# Designing an antibody Fv against a bacterial DUF3850 domain-containing protein

The target was a bacterial DUF3850 domain-containing protein: MRQHHDLKSIPDHFQPSTEGRKTFEIRKDDRNFQVGDTVTLHEYCYDYYTGRQVSGRISYIDRFAQQEGYVVFALEWIGMWIVQ

The starting Fv, numbered sequentially along each chain: VH: EVQLVESGAEVKKPGASVKVSCKASGYITSDNVIHWVRQAPGQRLEWMGWIDDDDGATKYSQKFQDRVTITRDTSASTAYMELSSLRSEDTAIYYCARYPFGVKYIGGRRIPEQVVYWGQGTLVTVSS VL: QSALTQPASVSGSPGQSITISCTGTSSDGVKFGAVSWFQQHPGKAPKLMLYDVSKRASGVSSRFSGSKSGNTASLTISGLQAEDEADYYCSSSDDNYRYVFGGGTKLTVL

Nothing here was measured; every structure and every effect on binding is a computed prediction.

## Round 1: heavy-chain isoleucine 106 to threonine and arginine 109 to glycine; light-chain tyrosine 99 to lysine

Swapped into the starting design, these substitutions boosted predicted binding. Light-chain Tyr99, in CDR-L3, had packed against target Asp47, and lysine formed a salt bridge with it instead. The heavy-chain positions, both in CDR-H3, had little or no target contact before or after. The new charge pair seemed the likeliest cause, although it was not tested alone. This became the working design.

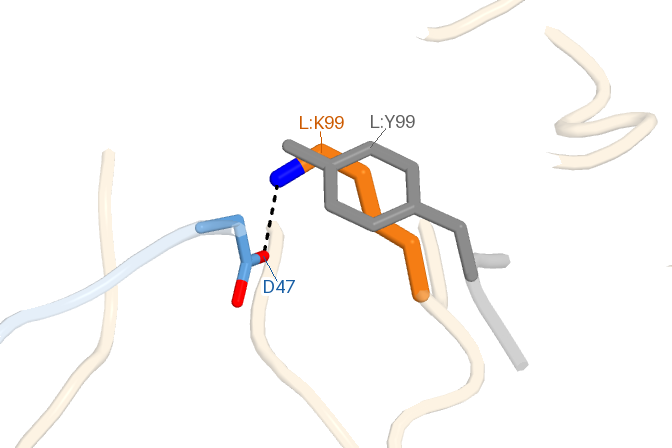
Light-chain tyrosine 99 to lysine beside target Asp47, with the old side chain gray, the new one orange and target residues blue. Each close-up shows one of several predicted models, with close polar atoms joined by dashes; the text counts only contacts that most of the models share.

## Round 2: heavy-chain isoleucine 111 to threonine; light-chain alanine 34 to arginine

This pair appeared inconsequential for predicted binding. Heavy-chain Thr111 picked up packing against target Val83, and light-chain Arg34 added a hydrogen bond to target Tyr48. Heavy-chain Ser30 and Asp54, however, lost hydrogen bonds to target Asp30 and Tyr70, perhaps cancelling the gains. The working design was unchanged.

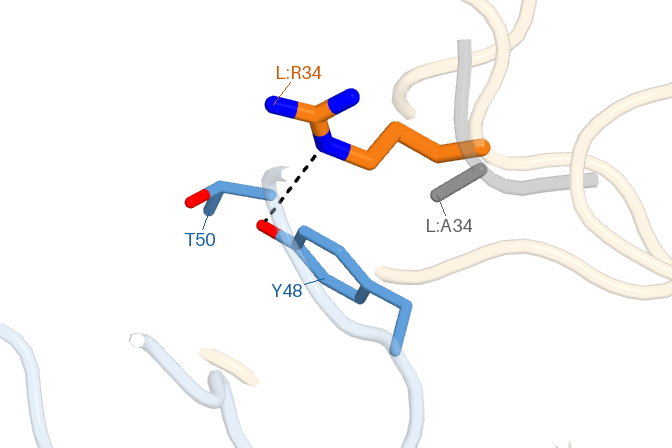
Light-chain alanine 34 to arginine, with target Tyr48 and Thr50.

## Round 3: heavy-chain aspartate 52 to glutamate, aspartate 54 to tryptophan and tyrosine 99 to arginine; light-chain aspartate 52 to histidine

Had the binder kept these, the expected result would have been a large loss of binding. In the heavy chain, Asp52 had paired with target Lys8, Asp54 had hydrogen-bonded through its backbone to target Tyr70, and Tyr99 had rested on target Asp47. No reliable pose emerged, so no individual substitution could be blamed.

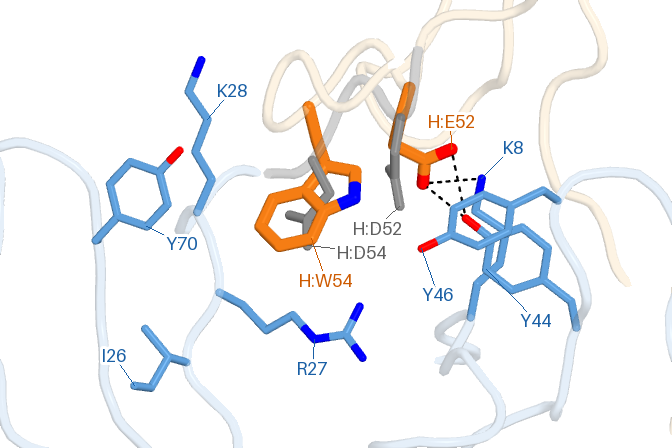
Heavy-chain aspartate 54 to tryptophan and aspartate 52 to glutamate, with target residues including Lys8, Arg27 and Tyr70.

## Round 4: heavy-chain phenylalanine 101 to tryptophan; light-chain serine 92 to glycine and tyrosine 97 to glutamine

Under these substitutions, modelled binding was far worse. Heavy-chain Phe101 had nestled among target Asp6, Leu7, Lys8, His42 and Tyr49; the bulkier tryptophan lost Leu7 and Lys8. Light-chain Gln97 kept target Tyr46 but gave up the tyrosine's packing on Pro11 and Cys45. Poorer fit at either aromatic site could have explained the decline, and the set was dropped.

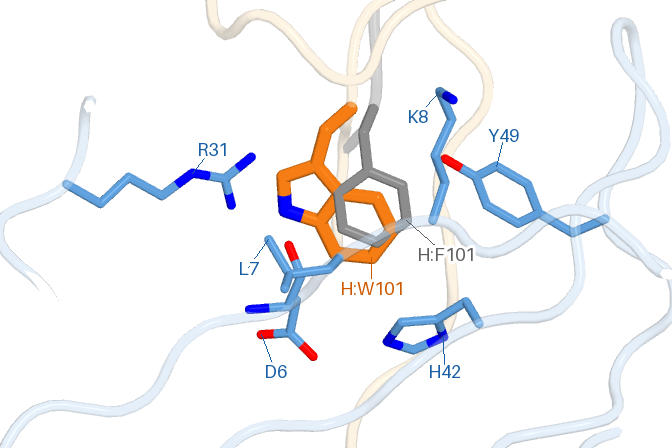
Heavy-chain phenylalanine 101 to tryptophan among target residues including Asp6, Leu7, Lys8, His42 and Tyr49.

## Round 5: heavy-chain threonine 29 to serine; light-chain glycine 33 to glutamate and alanine 34 to arginine

Where these were made, predicted affinity was preserved. Light-chain Arg34 reached beyond target Tyr48 to Cys45 and Thr50, while its neighbour Glu33 made no lasting contact. Heavy-chain Ser29, lacking threonine's methyl group, lost its packing on target Asp30 and Arg31. Gains and losses apparently balanced, and nothing was carried forward.

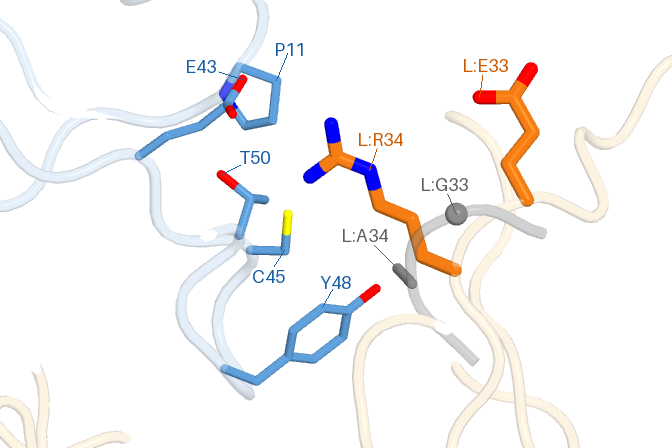
Light-chain alanine 34 to arginine and glycine 33 to glutamate near target Cys45, Tyr48 and Thr50, with the old binder superposed on the new pose.

## Round 6: heavy-chain tyrosine 99 to valine and valine 103 to asparagine; light-chain lysine 99 to asparagine

Introduced into the working design, these severely impaired predicted binding and were discarded. They replaced the heavy-chain ring and light-chain positive charge facing target Asp47, along with the valine against target Asp6. Weakened recognition of Asp47 was plausible, but there was no trustworthy pose to check.

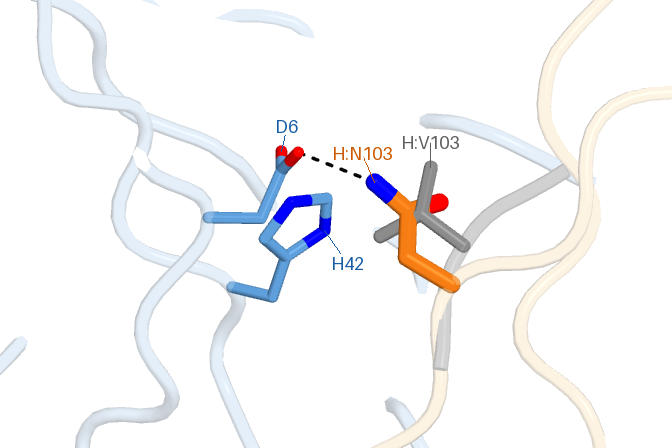
Heavy-chain valine 103 to asparagine, with target Asp6 and His42.

## Round 7: heavy-chain aspartate 31 to glutamine and phenylalanine 101 to tryptophan

The pair appeared highly detrimental to predicted binding and was rejected. Heavy-chain Asp31, in CDR-H1, had formed salt bridges with target Lys8, Arg27 and Arg31, which neutral glutamine cannot do. The complex could not be modelled confidently, and the enlarged ring at heavy-chain 101 may also have contributed.

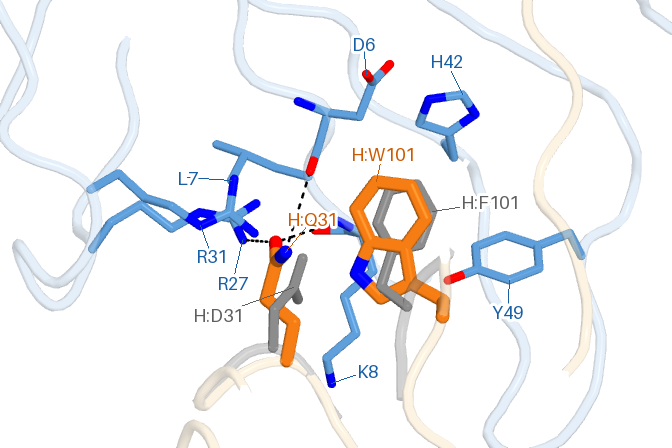
Heavy-chain phenylalanine 101 to tryptophan and aspartate 31 to glutamine, with target residues including Lys8, Arg27, Arg31 and His42.

## Round 8: heavy-chain proline 112 to arginine; light-chain lysine 31 to leucine and serine 93 to valine

Adopting these would have brought a steep predicted loss of binding. Heavy-chain Pro112 had packed against target His42 and Tyr49, and light-chain Ser93 had hydrogen-bonded to target Asp47. Arginine is much longer and more flexible than proline, and valine has no hydroxyl. Either could have mattered, though the pose was too uncertain to say.

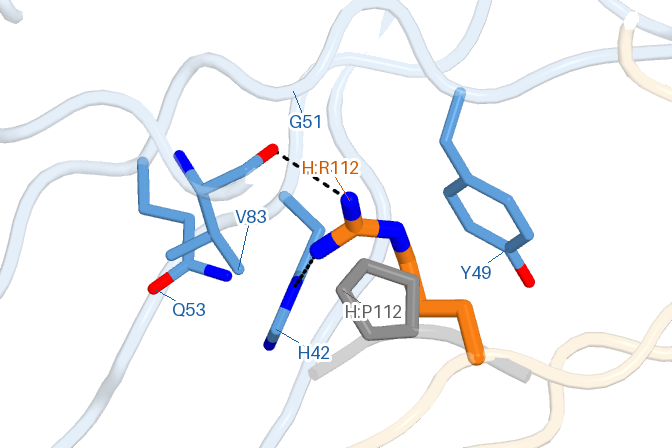
Heavy-chain proline 112 to arginine, with target residues including His42 and Tyr49.

## Round 9: heavy-chain threonine 29 to asparagine and aspartate 52 to alanine; light-chain tyrosine 97 to lysine

With this set, computed binding was much worse, and the working design stood. Alanine removed the heavy-chain carboxylate paired with target Lys8 and offered little surface in return. Lysine replaced the light-chain ring lying on target Pro11, Cys45 and Tyr46. Both were plausible costs, but no dependable pose was obtained.

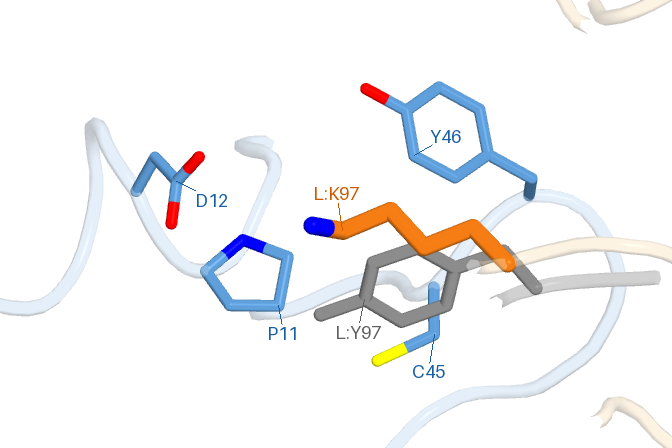
Light-chain tyrosine 97 to lysine, with target Pro11, Asp12, Cys45 and Tyr46.

## Round 10: heavy-chain aspartate 52 to tryptophan and aspartate 54 to leucine

Where these CDR-H2 substitutions were made, predicted affinity climbed sharply. Heavy-chain Trp52 traded the salt bridge with target Lys8 for broad packing on Lys8, Ile10, Tyr44 and Tyr46. Heavy-chain Leu54 lay against target Arg27, and the backbone hydrogen bond to Tyr70 disappeared. Lysine and arginine have long hydrocarbon stems, and covering these and the nearby rings was probably worth more than the lost polar contacts. The pair, never tested separately, entered the working design.

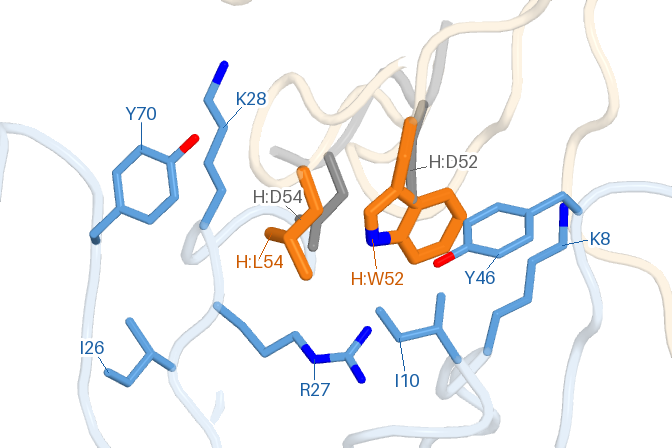
Heavy-chain aspartate 52 to tryptophan and aspartate 54 to leucine, with target residues including Lys8, Ile10, Arg27 and Tyr46.

## Round 11: heavy-chain threonine 29 to arginine, isoleucine 111 to tyrosine and proline 112 to tryptophan; light-chain serine 93 to tyrosine

Placed in the working design, these greatly weakened modelled binding and were not kept. Each enlarged a residue already in contact: heavy-chain 29 with target Asp30 and Arg31, 111 with Val83, 112 with Tyr49, and light-chain 93 with Asp47 and Tyr48. Crowding was a reasonable guess, unconfirmed for want of a credible pose.

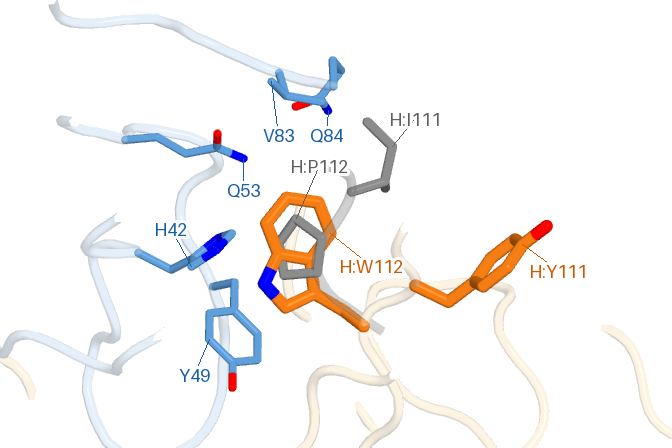
Heavy-chain proline 112 to tryptophan and isoleucine 111 to tyrosine, with target residues including Tyr49 and Val83.

## Round 12: heavy-chain arginine 110 to tyrosine; light-chain lysine 31 to glutamine and serine 93 to histidine

These appeared very damaging to predicted binding and were set aside. Heavy-chain Arg110 had formed a salt bridge with target Asp6 and hydrogen bonds to His4 and, through its backbone, Gln53; tyrosine held none of them. Light-chain Gln31 lost contact with target Tyr48, and His93 lost the serine's hydrogen bond to Asp47. Removing the arginine was probably the largest cost.

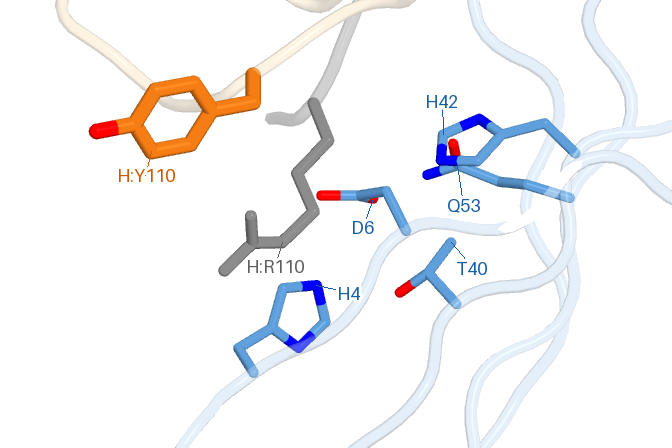
Heavy-chain arginine 110 to tyrosine, with target residues including His4, Asp6 and Gln53.

## Round 13: heavy-chain tyrosine 99 to leucine and valine 103 to asparagine

Had the binder taken these on, binding was expected to fall steeply. Heavy-chain Tyr99 had been hydrogen-bonding to target Asp47 and, through its backbone, Lys8, whereas leucine made no persistent contact. Heavy-chain Asn103 left target Asp6. The pose shifted and CDR-H1 lost contacts with target Lys28, Asp30 and Arg31, suggesting that one or both original residues helped seat the Fv.

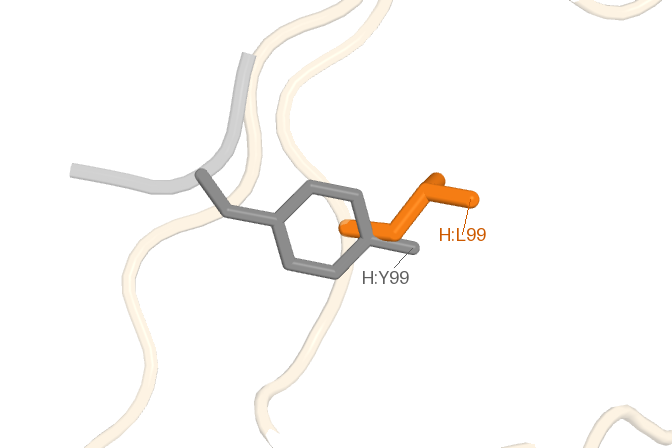
Heavy-chain tyrosine 99 to leucine, with the old binder superposed on the new pose and no target residue near enough to draw.

## Round 14: heavy-chain tyrosine 27 to arginine, serine 30 to proline and arginine 110 to glutamine

Under these substitutions, predicted binding was far poorer, and they were dropped. Heavy-chain Tyr27 and Ser30 had both hydrogen-bonded to target Asp30, and proline has neither a hydroxyl nor a backbone NH. Heavy-chain Gln110 lacked the charge to pair with target Asp6. Without a reliable pose, these explanations remained tentative.

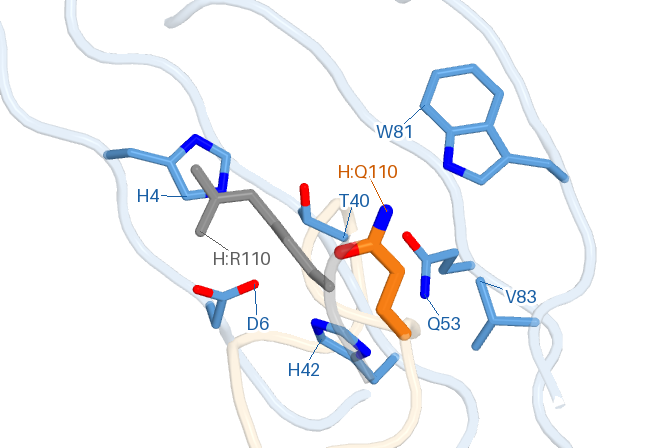
Heavy-chain arginine 110 to glutamine near target His4, Asp6 and Gln53, with the variant superposed on the earlier pose.

## Round 15: heavy-chain tyrosine 27 to leucine, threonine 29 to glycine, tyrosine 99 to valine and arginine 110 to tyrosine

Where these were introduced, computed affinity dropped heavily. Heavy-chain Leu27 and Gly29 largely let go of target Asp30 and Arg31, Val99 kept only its backbone bond to target Lys8, and Tyr110 again failed to engage. The damage was probably cumulative, and the working design was retained.

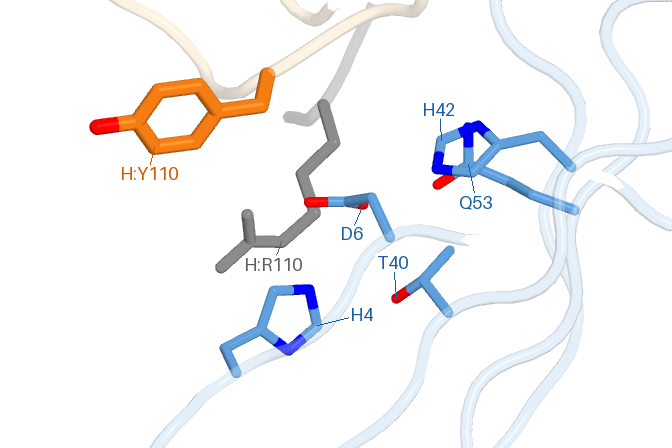
Heavy-chain arginine 110 to tyrosine beside target residues including His4, Asp6 and Thr40.

## Round 16: heavy-chain valine 103 to leucine, tyrosine 105 to lysine and isoleucine 111 to threonine; light-chain alanine 34 to arginine

Swapped in, these improved predicted binding and were carried forward. The contacts did not explain why. Heavy-chain Leu103 only grazed target Asp6, Lys105 made no lasting contact, and Thr111 and light-chain Arg34 packed on target Val83 and Tyr48 as their predecessors had. The last two had been neutral together in round 2, though in an earlier design.

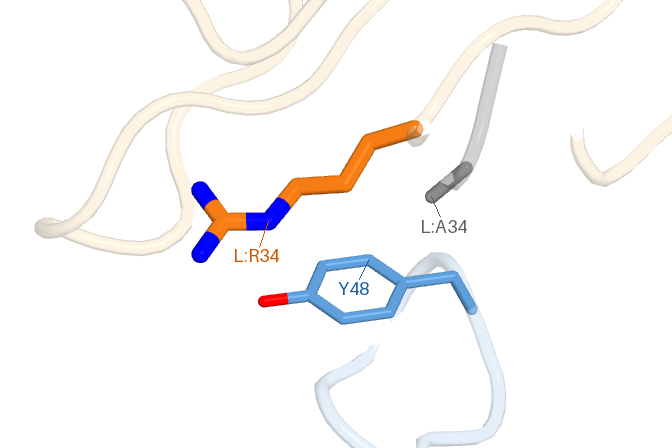
Light-chain alanine 34 to arginine against target Tyr48.

## Round 17: heavy-chain tryptophan 52 to aspartate, proline 100 to isoleucine and glutamine 114 to asparagine; light-chain serine 93 to leucine

This set appeared strongly detrimental to modelled binding and was rejected. Heavy-chain Asp52 merely brushed the surface that tryptophan had covered, and light-chain Leu93 lost the hydrogen bond to target Asp47. The pose moved, with heavy-chain Asn114 switching from target Asp47 to Tyr48 and Tyr49, and CDR-H1 losing contacts with Asp30 and Arg31. This fitted an important role for the tryptophan without isolating it.

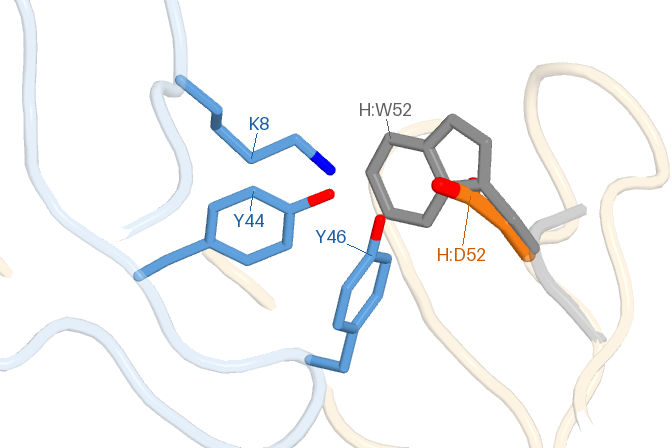
Heavy-chain tryptophan 52 to aspartate near target Lys8, Tyr44 and Tyr46, with the old binder superposed on the new pose.

## The final design and what the target wants

The best design, from round 16, combined the substitutions of rounds 1, 10 and 16. It had a confidently modelled interface and was predicted to bind far better than the start.

Its sequence was: VH: EVQLVESGAEVKKPGASVKVSCKASGYITSDNVIHWVRQAPGQRLEWMGWIWDLDGATKYSQKFQDRVTITRDTSASTAYMELSSLRSEDTAIYYCARYPFGLKKTGGGRTPEQVVYWGQGTLVTVSS VL: QSALTQPASVSGSPGQSITISCTGTSSDGVKFGRVSWFQQHPGKAPKLMLYDVSKRASGVSSRFSGSKSGNTASLTISGLQAEDEADYYCSSSDDNYRKVFGGGTKLTVL

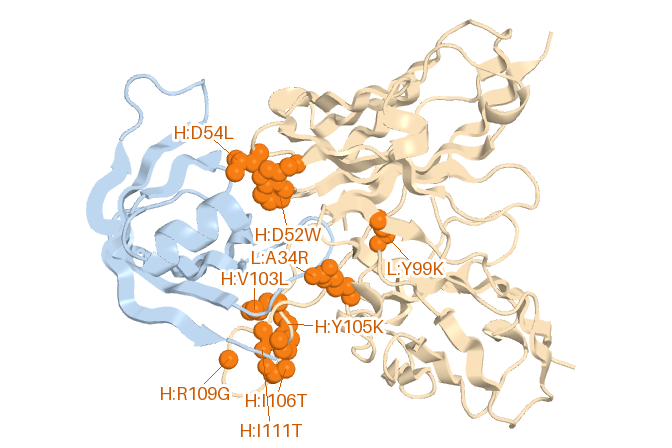
The final complex, with the target pale blue, the binder pale orange and side chains that differ from the start as orange spheres.

The predictions favored nonpolar cover for target Lys8, Ile10, Tyr44, Tyr46 and Arg27, supplied by heavy-chain Trp52 and Leu54. They also favored aromatic packing by heavy-chain Phe101 near target His42 and Tyr49, and by light-chain Tyr97 on target Cys45 and Tyr46.

Around this packing, they favored complementary charges: heavy-chain Asp31 for target Arg27 and Arg31, heavy-chain Arg110 for target Asp6, and light-chain Lys99 for target Asp47. Hydrogen bonds from heavy-chain Tyr27 and Ser30 to target Asp30, and from light-chain Ser93 to target Asp47, completed the fit.

The predictions argued against neutralizing those charges, replacing heavy-chain Tyr99, or enlarging heavy-chain Phe101, Pro112 or light-chain Ser93. Because substitutions always came in groups, these warnings were firmer for the combinations than for any single position.